A binder for this actinomycete transcriptional regulator faced a mixed surface: hydrophobic side chains to cover, a strand edge and a loop with backbone groups open to hydrogen bonding, and charged residues close by.

The target sequence was: MSPSVGKANRDKGARAELAVVKWLRDNGWPGAERAIATGHRSRIRERADLGDITGTPGLVWQVTDRGDIEQLAVMTRRLAETDAQRAAAHADYGFLVQRRRGAADPGKWWVHLGGLNFALLTRVEPPMFEGFVRLALSDLTRLLHRAGYGTPATSEENR

The starting minibinder, of 82 residues, was: MSDEEFKEEIEEIKEEILEKVEKVAKGPEEKKKAAELVRKRMEAVKKFPDIGFEFSLPKSPELQELFDEEEERVDEVRKRRR

The predicted pose of the binder on its target:
């Protein structure tokens, strides 16, 4: 089989992650970077997976470029994986970011939330159903800044 | 548009949509879930008028059309707020 197909898929995933990293760096997380990936662990059970991006204290991130995420079963599984990453990292929130076709600006990409994250971010009690919430990454960033996450654009000595 | 006026218009939309949920929902469980979703959506909209939350749940096509109407009406109110 052609190795170019596997490389193209890795390149698309890597580009999406880098785009989110750049967006985060520009929007309050200057230390954001791709996690040191052990993603070639094809024959060994996965080690602790702490998400795709580091350098965002209290937050973990999973980034996907896949369209099948919109199927209910796939979304449910990916949100559960993101929460497991959050728990393993002892983070406050875990976010699942989906690249949108036709949107070059990562601020317009979707972030998917389960009910617990919705409740924690908004202080609105989650519904008694297995619903999903999404919002643009730019909107999520505004909520996170209001909640005290992210570094001010400029920091000076306290003098 | 004042914050009080915005919240009043959102409340009016909520009540109208809840009445329509009674008519289009397929059974008591779907009715309960849809009504709860509408209430939670509108609470979030009132708290964060500048944030574009979108809610998704498995629902009938009739409920989907109703929720699309809700989003359009909320967006119209948001535009007048600006």
């Amino acid at each position: 089989m052609s190795p170019s197909v596997g490389k193209a898929n890795r390149d698309k995933g890597a580009r999406a992650e880098l785009a989110v990293v750049k967006w985060l760096r520009d929007n309050g997380w200057p230390g954001a970077e791709r996690a040191i990936a052990t993603g070639h662990r094809s024959r060994i059970r996965e080690r602790a997976d702490l998400g795709d991006i580091t350098g965002t204290p209290g937050l973990v991130w999973q980034v996907t470029d896949r369209g099948d995420i919109e199927q209910l079963a796939v979304m449910t599984r990916r949100l559960a994986e993101t929460d497991a990453q959050r728990a393993a990292a002892h983070a406050d929130y875990g976010f699942l970011v989906q690249r949108r076709r036709g949107a070059a600006d990562p601020g317009k990409w979707w972030v998917h939330l389960g009910g617990l994250n919705f409740a924690l971010l908004t202080r609105v009690e989650p519904p008694m159903f297995e619903g999903f919430v999404r919002l643009a990454l730019s909107d999520l960033t505004r909520l996170l800044h209001r909640a005290g996450y992210g570094t001010p654009a400029t920091s000076e000595e306290n003098r | 548009m004042s914050d009080e006026e915005f919240k009043e218009e959102i409340e009016e939309i909520k009540e109208e949509i809840l009445e329509k949920v009674e008519k289009v929902a397929k059974g008591p469980e779907e009715k309960k879930k849809a009504a709860e979703l509408v209430r939670k959506r509108m609470e979030a909209v009132k708290k964060f008028p500048d944030i574009g939350f979108e809610f998704s749940l498995p629902k009938s096509p009739e409920l989907q059309e109703l929720f699309d109407e809700e989003e359009e009406r909320v967006d119209e109110v948001r535009k007048r707020r600006r």

All structures and effects on binding described here came from a prediction model, and none from a laboratory experiment.

Initially, the binder's second helix lay along the target loop from R123 to F129. A binder loop, F48 to F53, met target F118, T122, D139 and L143, and a short binder strand, E54 to S56, paired with target F132 to R134. Each mutant was made from the best design so far, the incumbent, and was carried forward only if it ranked higher. All mutations were in the binder, and residues numbered 100 or above belonged to the target.

F6L, V38I and K47D together were likely, relative to the incumbent, highly detrimental to binding. Helical positions 6 and 38 had made no lasting target contact, whereas K47, in the second helix, had hydrogen-bonded to the backbone of target T122 and R123. The mutant could not be placed reliably. Aspartate cannot donate to backbone carbonyls, a plausible cause, though the other mutations may have contributed.

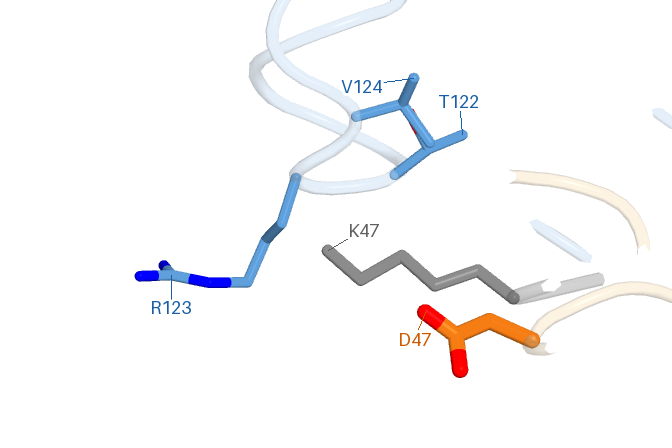
K47D is shown with target T122, R123 and V124, the old side chain in gray, the new in orange and the target residues in blue. In every panel, a dashed line is a polar contact in that particular model; only those that persist from model to model count as bonds in the text.

R39E was predicted to have essentially no effect on binding. Neither side chain at this second-helix position engaged the target steadily, which probably explained the tolerance of a reversed charge.

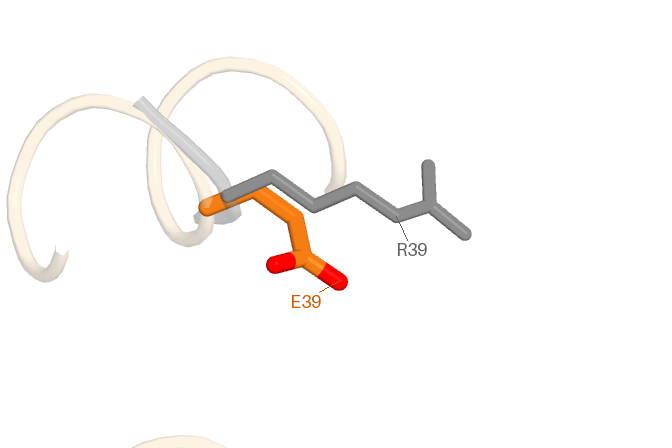
R39E is shown, with no target residue near enough to draw.

With K47V introduced, predicted affinity fell sharply. No dependable bound arrangement remained. Valine is short and has no side-chain donor, so this single mutation suggested that lysine's reach to the target backbone helped to anchor the helix.

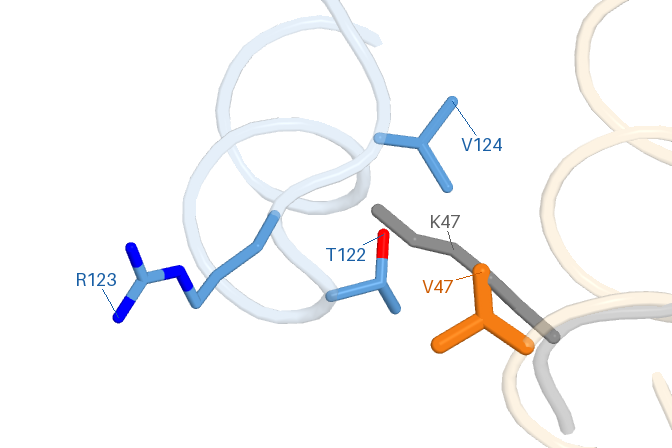
K47V is shown with target T122, R123 and V124.

E36F was likely neutral for binding. In the second helix, glutamate had rested against target P127 and M128 and hydrogen-bonded to the M128 backbone. Phenylalanine gave up that bond but also reached F129, apparently an even trade.

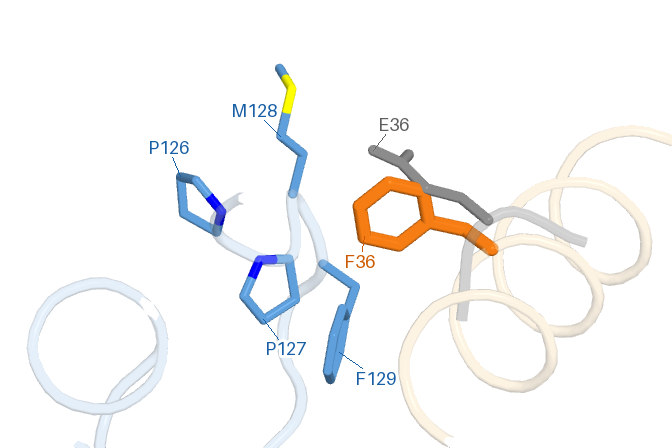
E36F is shown with target P126, P127, M128 and F129.

L37A, E43Y and G52Y together weakened modelled binding. The helical positions kept their partners, target F129 and V124 respectively. In the loop, G52 had made a backbone hydrogen bond to target D139, whereas tyrosine only grazed R134, L135 and D139. A bulky residue may have distorted the loop, although its effect was not isolated.

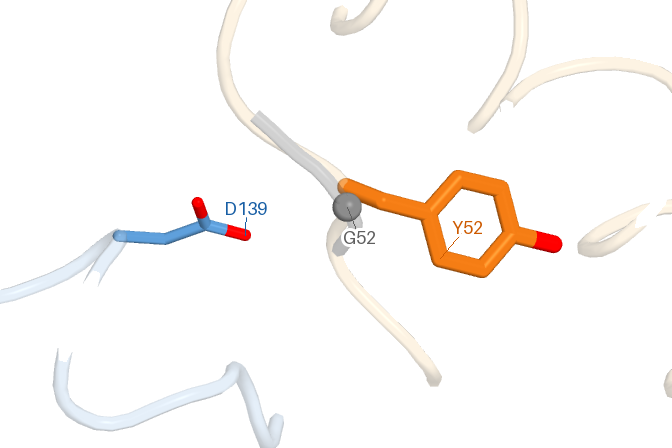
G52Y is shown with target D139.

With E43M, D50M and L57E introduced, computed affinity dropped steeply, and the binder's position became uncertain. E43 had touched target V124, loop residue D50 had formed salt bridges with R142 and R146, and L57 had lain against F129. Removing a paired charge and adding one beside an aromatic ring could both have been costly.

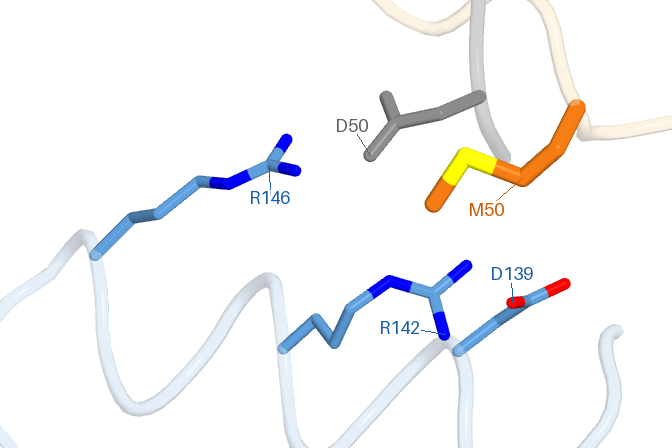
D50M is shown with target D139, R142 and R146, the mutant being superimposed on the earlier design's pose.

E43D was likely detrimental to binding. Glutamate had leaned on target V124, but aspartate, one methylene shorter, made no stable contact, and binder K40 lost its hydrogen bond to the E125 backbone. Since charge was conserved, side-chain length or aspartate's poorer helix propensity probably mattered.

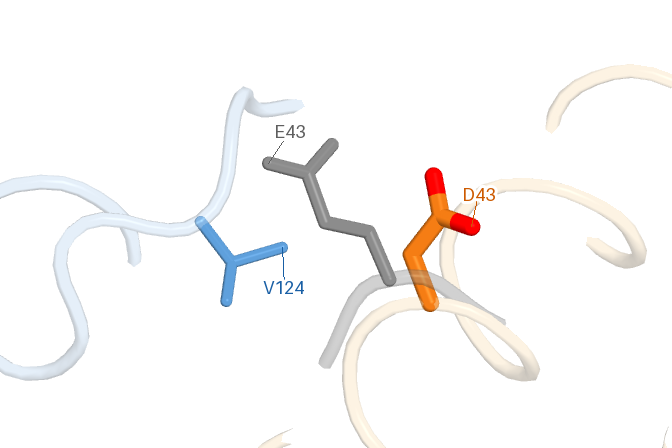
E43D is shown with target V124.

E30Q, R39E, S56Q and F67I together were predicted to improve binding, and this mutant became the incumbent. In the strand, Q56 kept serine's backbone pairing with target F132 and added packing against it; the other positions were helical and made no steady contact. Elsewhere, binder F48 gained contact with R146, F55 with F129, and P58 with target L72, while E36 and K40 lost hydrogen bonds to the target loop. No single mutation could be credited.

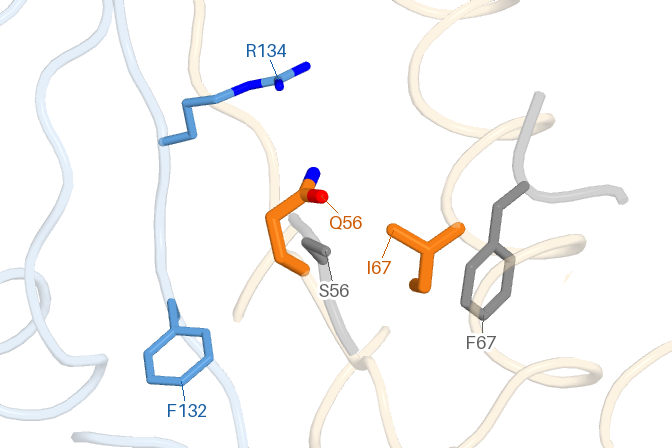
S56Q and F67I are shown with target F132 and R134.

With E54R introduced, predicted affinity held steady. A salt bridge to target R134 gave way to neighbouring positive charges, yet the backbone hydrogen bond to R134 survived. This strand position seemed to depend more on its main chain than on its charge.

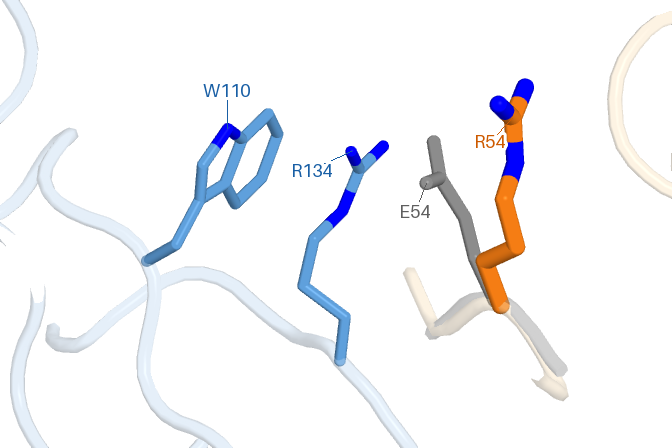
E54R is shown with target W110 and R134.

I10L, Q56S and E70M were likely beneficial as a set, and were carried forward. Restoring serine removed the packing on target F132 but preserved the backbone pairing, and helical positions 10 and 70 stayed off the interface. Binder K47 gained a hydrogen bond to R123, D50 a salt bridge to R142, and F53 contact with T122, although F48 left R146 and L57 left F129. The benefit may have come from a reseating of the binder.

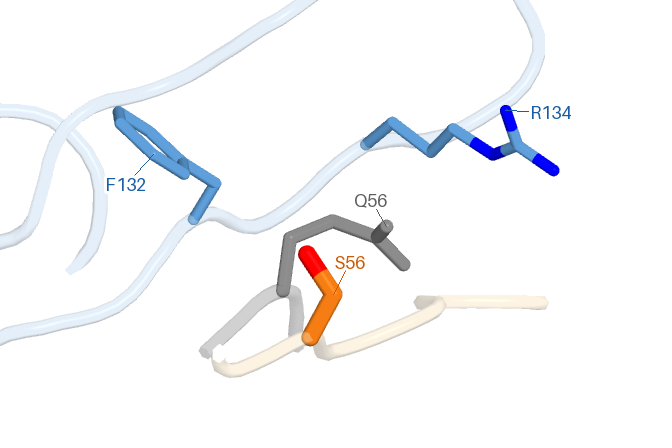
Q56S is shown with target F132 and R134.

F53L, F55L and S56L greatly weakened predicted binding. Loop residue F53 had nestled among target F118, T122, V133, L135 and L143; leucine reached only F118 and L135. In the strand, L55 retained V133 but lost F118 and F129. L56 added contact with F132, but this apparently could not make up for the missing aromatic rings.

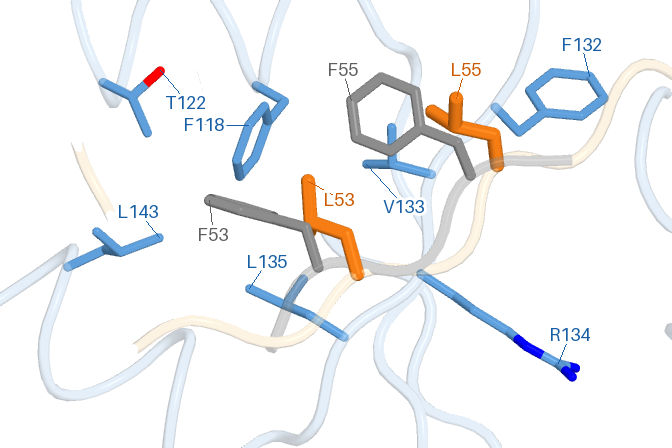
F53L and F55L are shown with target residues including F118, T122, V133, L135 and L143.

With K33E, E43M and F55K introduced, expected affinity fell severely, and no credible complex emerged. Helical K33 had formed a salt bridge with target E130, E43 had touched V124, and F55 had covered F118, F129 and V133. Repulsion from E130 and a charge on a hydrophobic patch were both reasonable explanations.

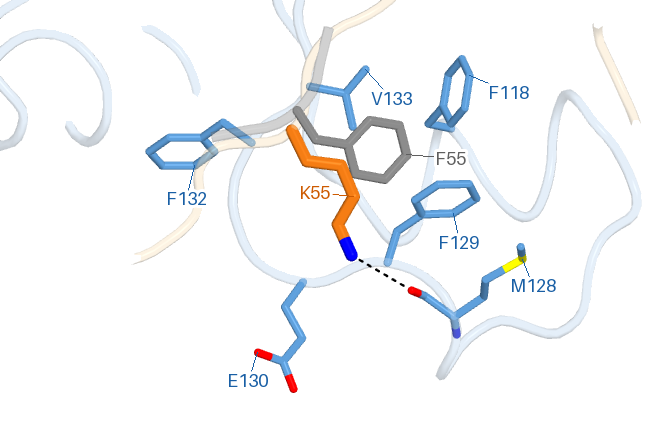
F55K is shown with target residues including F118, M128, F129 and V133.

V45A was likely beneficial for binding, and the mutant replaced the incumbent. Neither residue at this second-helix position held a target contact. Binder F55 gained packing against M128, while K47 lost its bond to R123 and kept that to T122. These contacts did not clearly explain the gain.

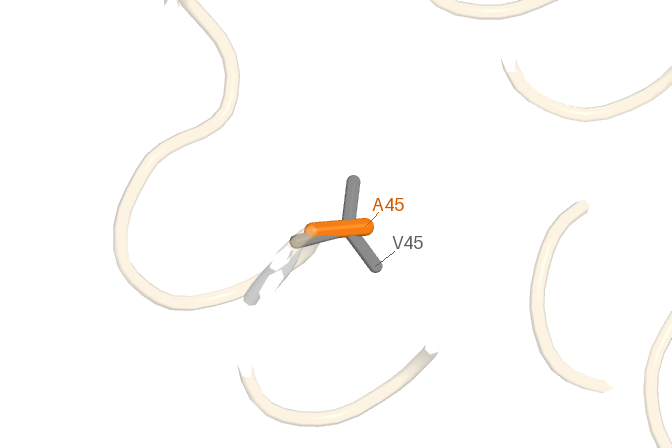
V45A is shown, with no target residue close enough to include.

K33R, L37M, G52R and F53L were predicted to weaken binding greatly. On the helix, R33 preserved the salt bridge to target E130, and M37 met F129 where leucine had brushed M128. R52 kept the backbone bond to D139 and touched W110, but brought its charge near target R100. L53 again lost T122, V133 and L143. Repulsion and poorer hydrophobic filling may both have contributed.

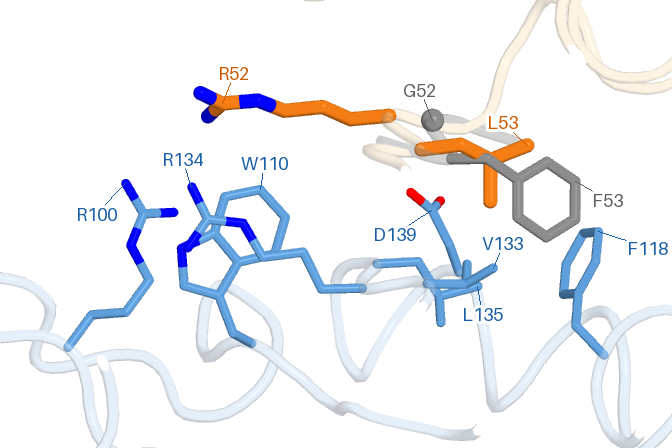
F53L and G52R are shown with target residues including R100, W110, F118, L135 and D139.

With F53Y introduced, modelled affinity fell sharply. Tyrosine retained target F118 and L135 but lost T122, V133 and L143. Because only a hydroxyl had been added, the result implied that this largely hydrophobic pocket lacked either room or a hydrogen-bonding partner for it.

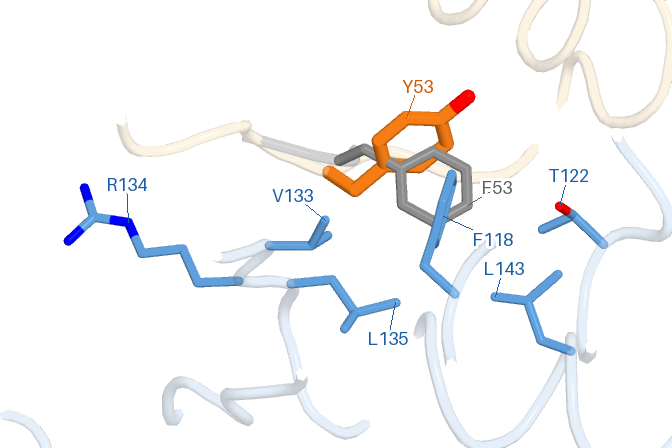
F53Y is shown with target F118, T122, V133, R134, L135 and L143.

I51Y, F53I and F55L were likely very detrimental to binding. In the loop, Y51 kept target D139 and L143 and added R142. However, I53 reached only F118 and L135, and L55 merely skimmed F132 and V133 where phenylalanine had covered F118, M128 and V133. Aliphatic side chains again seemed poor substitutes for flat rings.

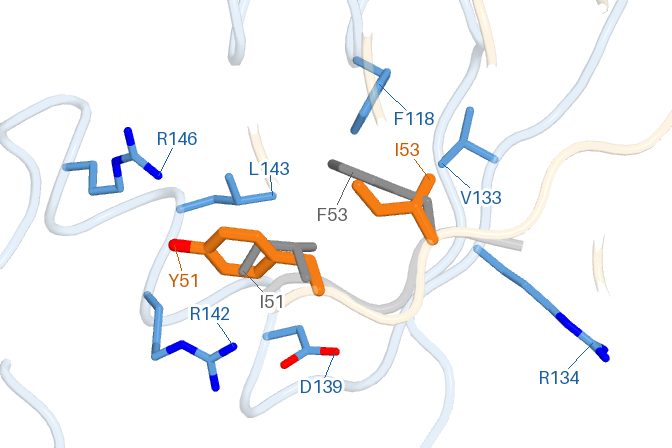
F53I and I51Y are shown with target residues including F118, V133, D139, R142 and L143.

K47A, F48N, S56D and K59P markedly weakened computed binding. A47 lost the hydrogen bond to target T122, N48 exchanged packing on L143 for a hydrogen bond to R146, and loop residue P59 lost lysine's contact with target L72. D56 maintained the strand pairing. Binder F53 also withdrew from T122 and L143, suggesting that its seating depended on the surrounding residues.

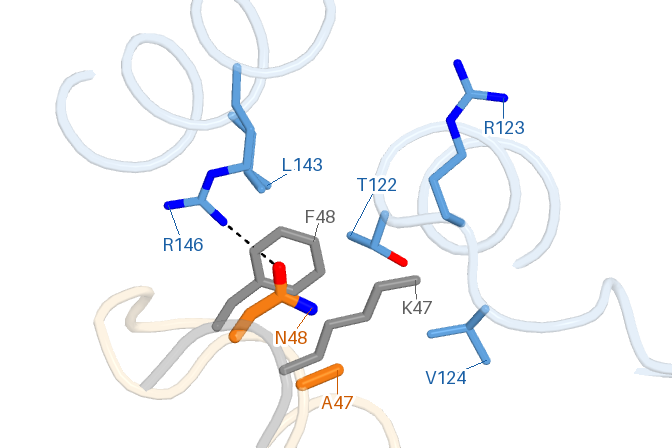
F48N and K47A are shown with target T122, R123, V124, L143 and R146.

With A44G, P58L and K59E introduced, predicted affinity fell far below the incumbent's. Helical A44 had rested on target F118, whereas glycine scarcely reached V124. Beyond the strand, L58 added target M75 to proline's partners, but E59 nearly lost target L72. Binder K40 also released V124 and its bond to E125, so glycine may have loosened the helix, though the causes could not be separated.

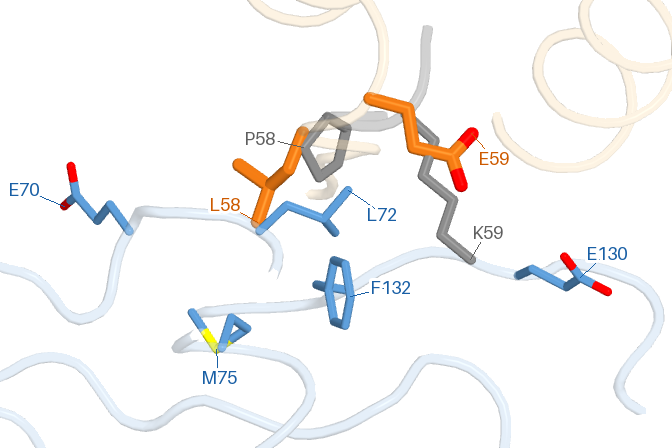
P58L and K59E are shown with target E70, L72, M75, E130 and F132.

The best design overall was the incumbent established by V45A: MSDEEFKEELEEIKEEILEKVEKVAKGPEQKKKAAELVEKRMEAAKKFPDIGFEFSLPKSPELQELIDEMEERVDEVRKRRR

It carried I10L, E30Q, R39E, V45A, F67I and E70M, and was predicted to bind far better than the start, with a confidently modelled interface. None of these residues steadily touched the target, so their combined benefit was presumably indirect.

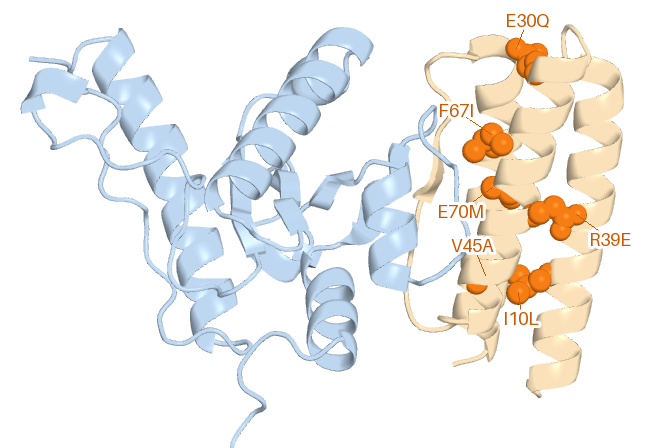
The whole final complex is shown, with the target in pale blue, the binder in pale orange and side chains that differ from the start as orange spheres.

The predictions favored, above all, phenylalanine at binder position 53, seated among target F118, T122, V133, L135 and L143, and lysine at 47, reaching the T122 backbone. Glutamate suited position 43, beside V124, better than aspartate. Evidence from combined mutations also favored F48 and F55 on the hydrophobic surface, A44 against F118, glycine at 52, D50 facing R142 and R146, and a positive residue at 33 facing E130. Strand positions 54 and 56 paired through their backbones and tolerated some side-chain change. The changes to avoid were a hydroxyl at 53, loss of the long donor at 47 and, less certainly, aliphatic replacements at 53 or 55 or a charge at 55.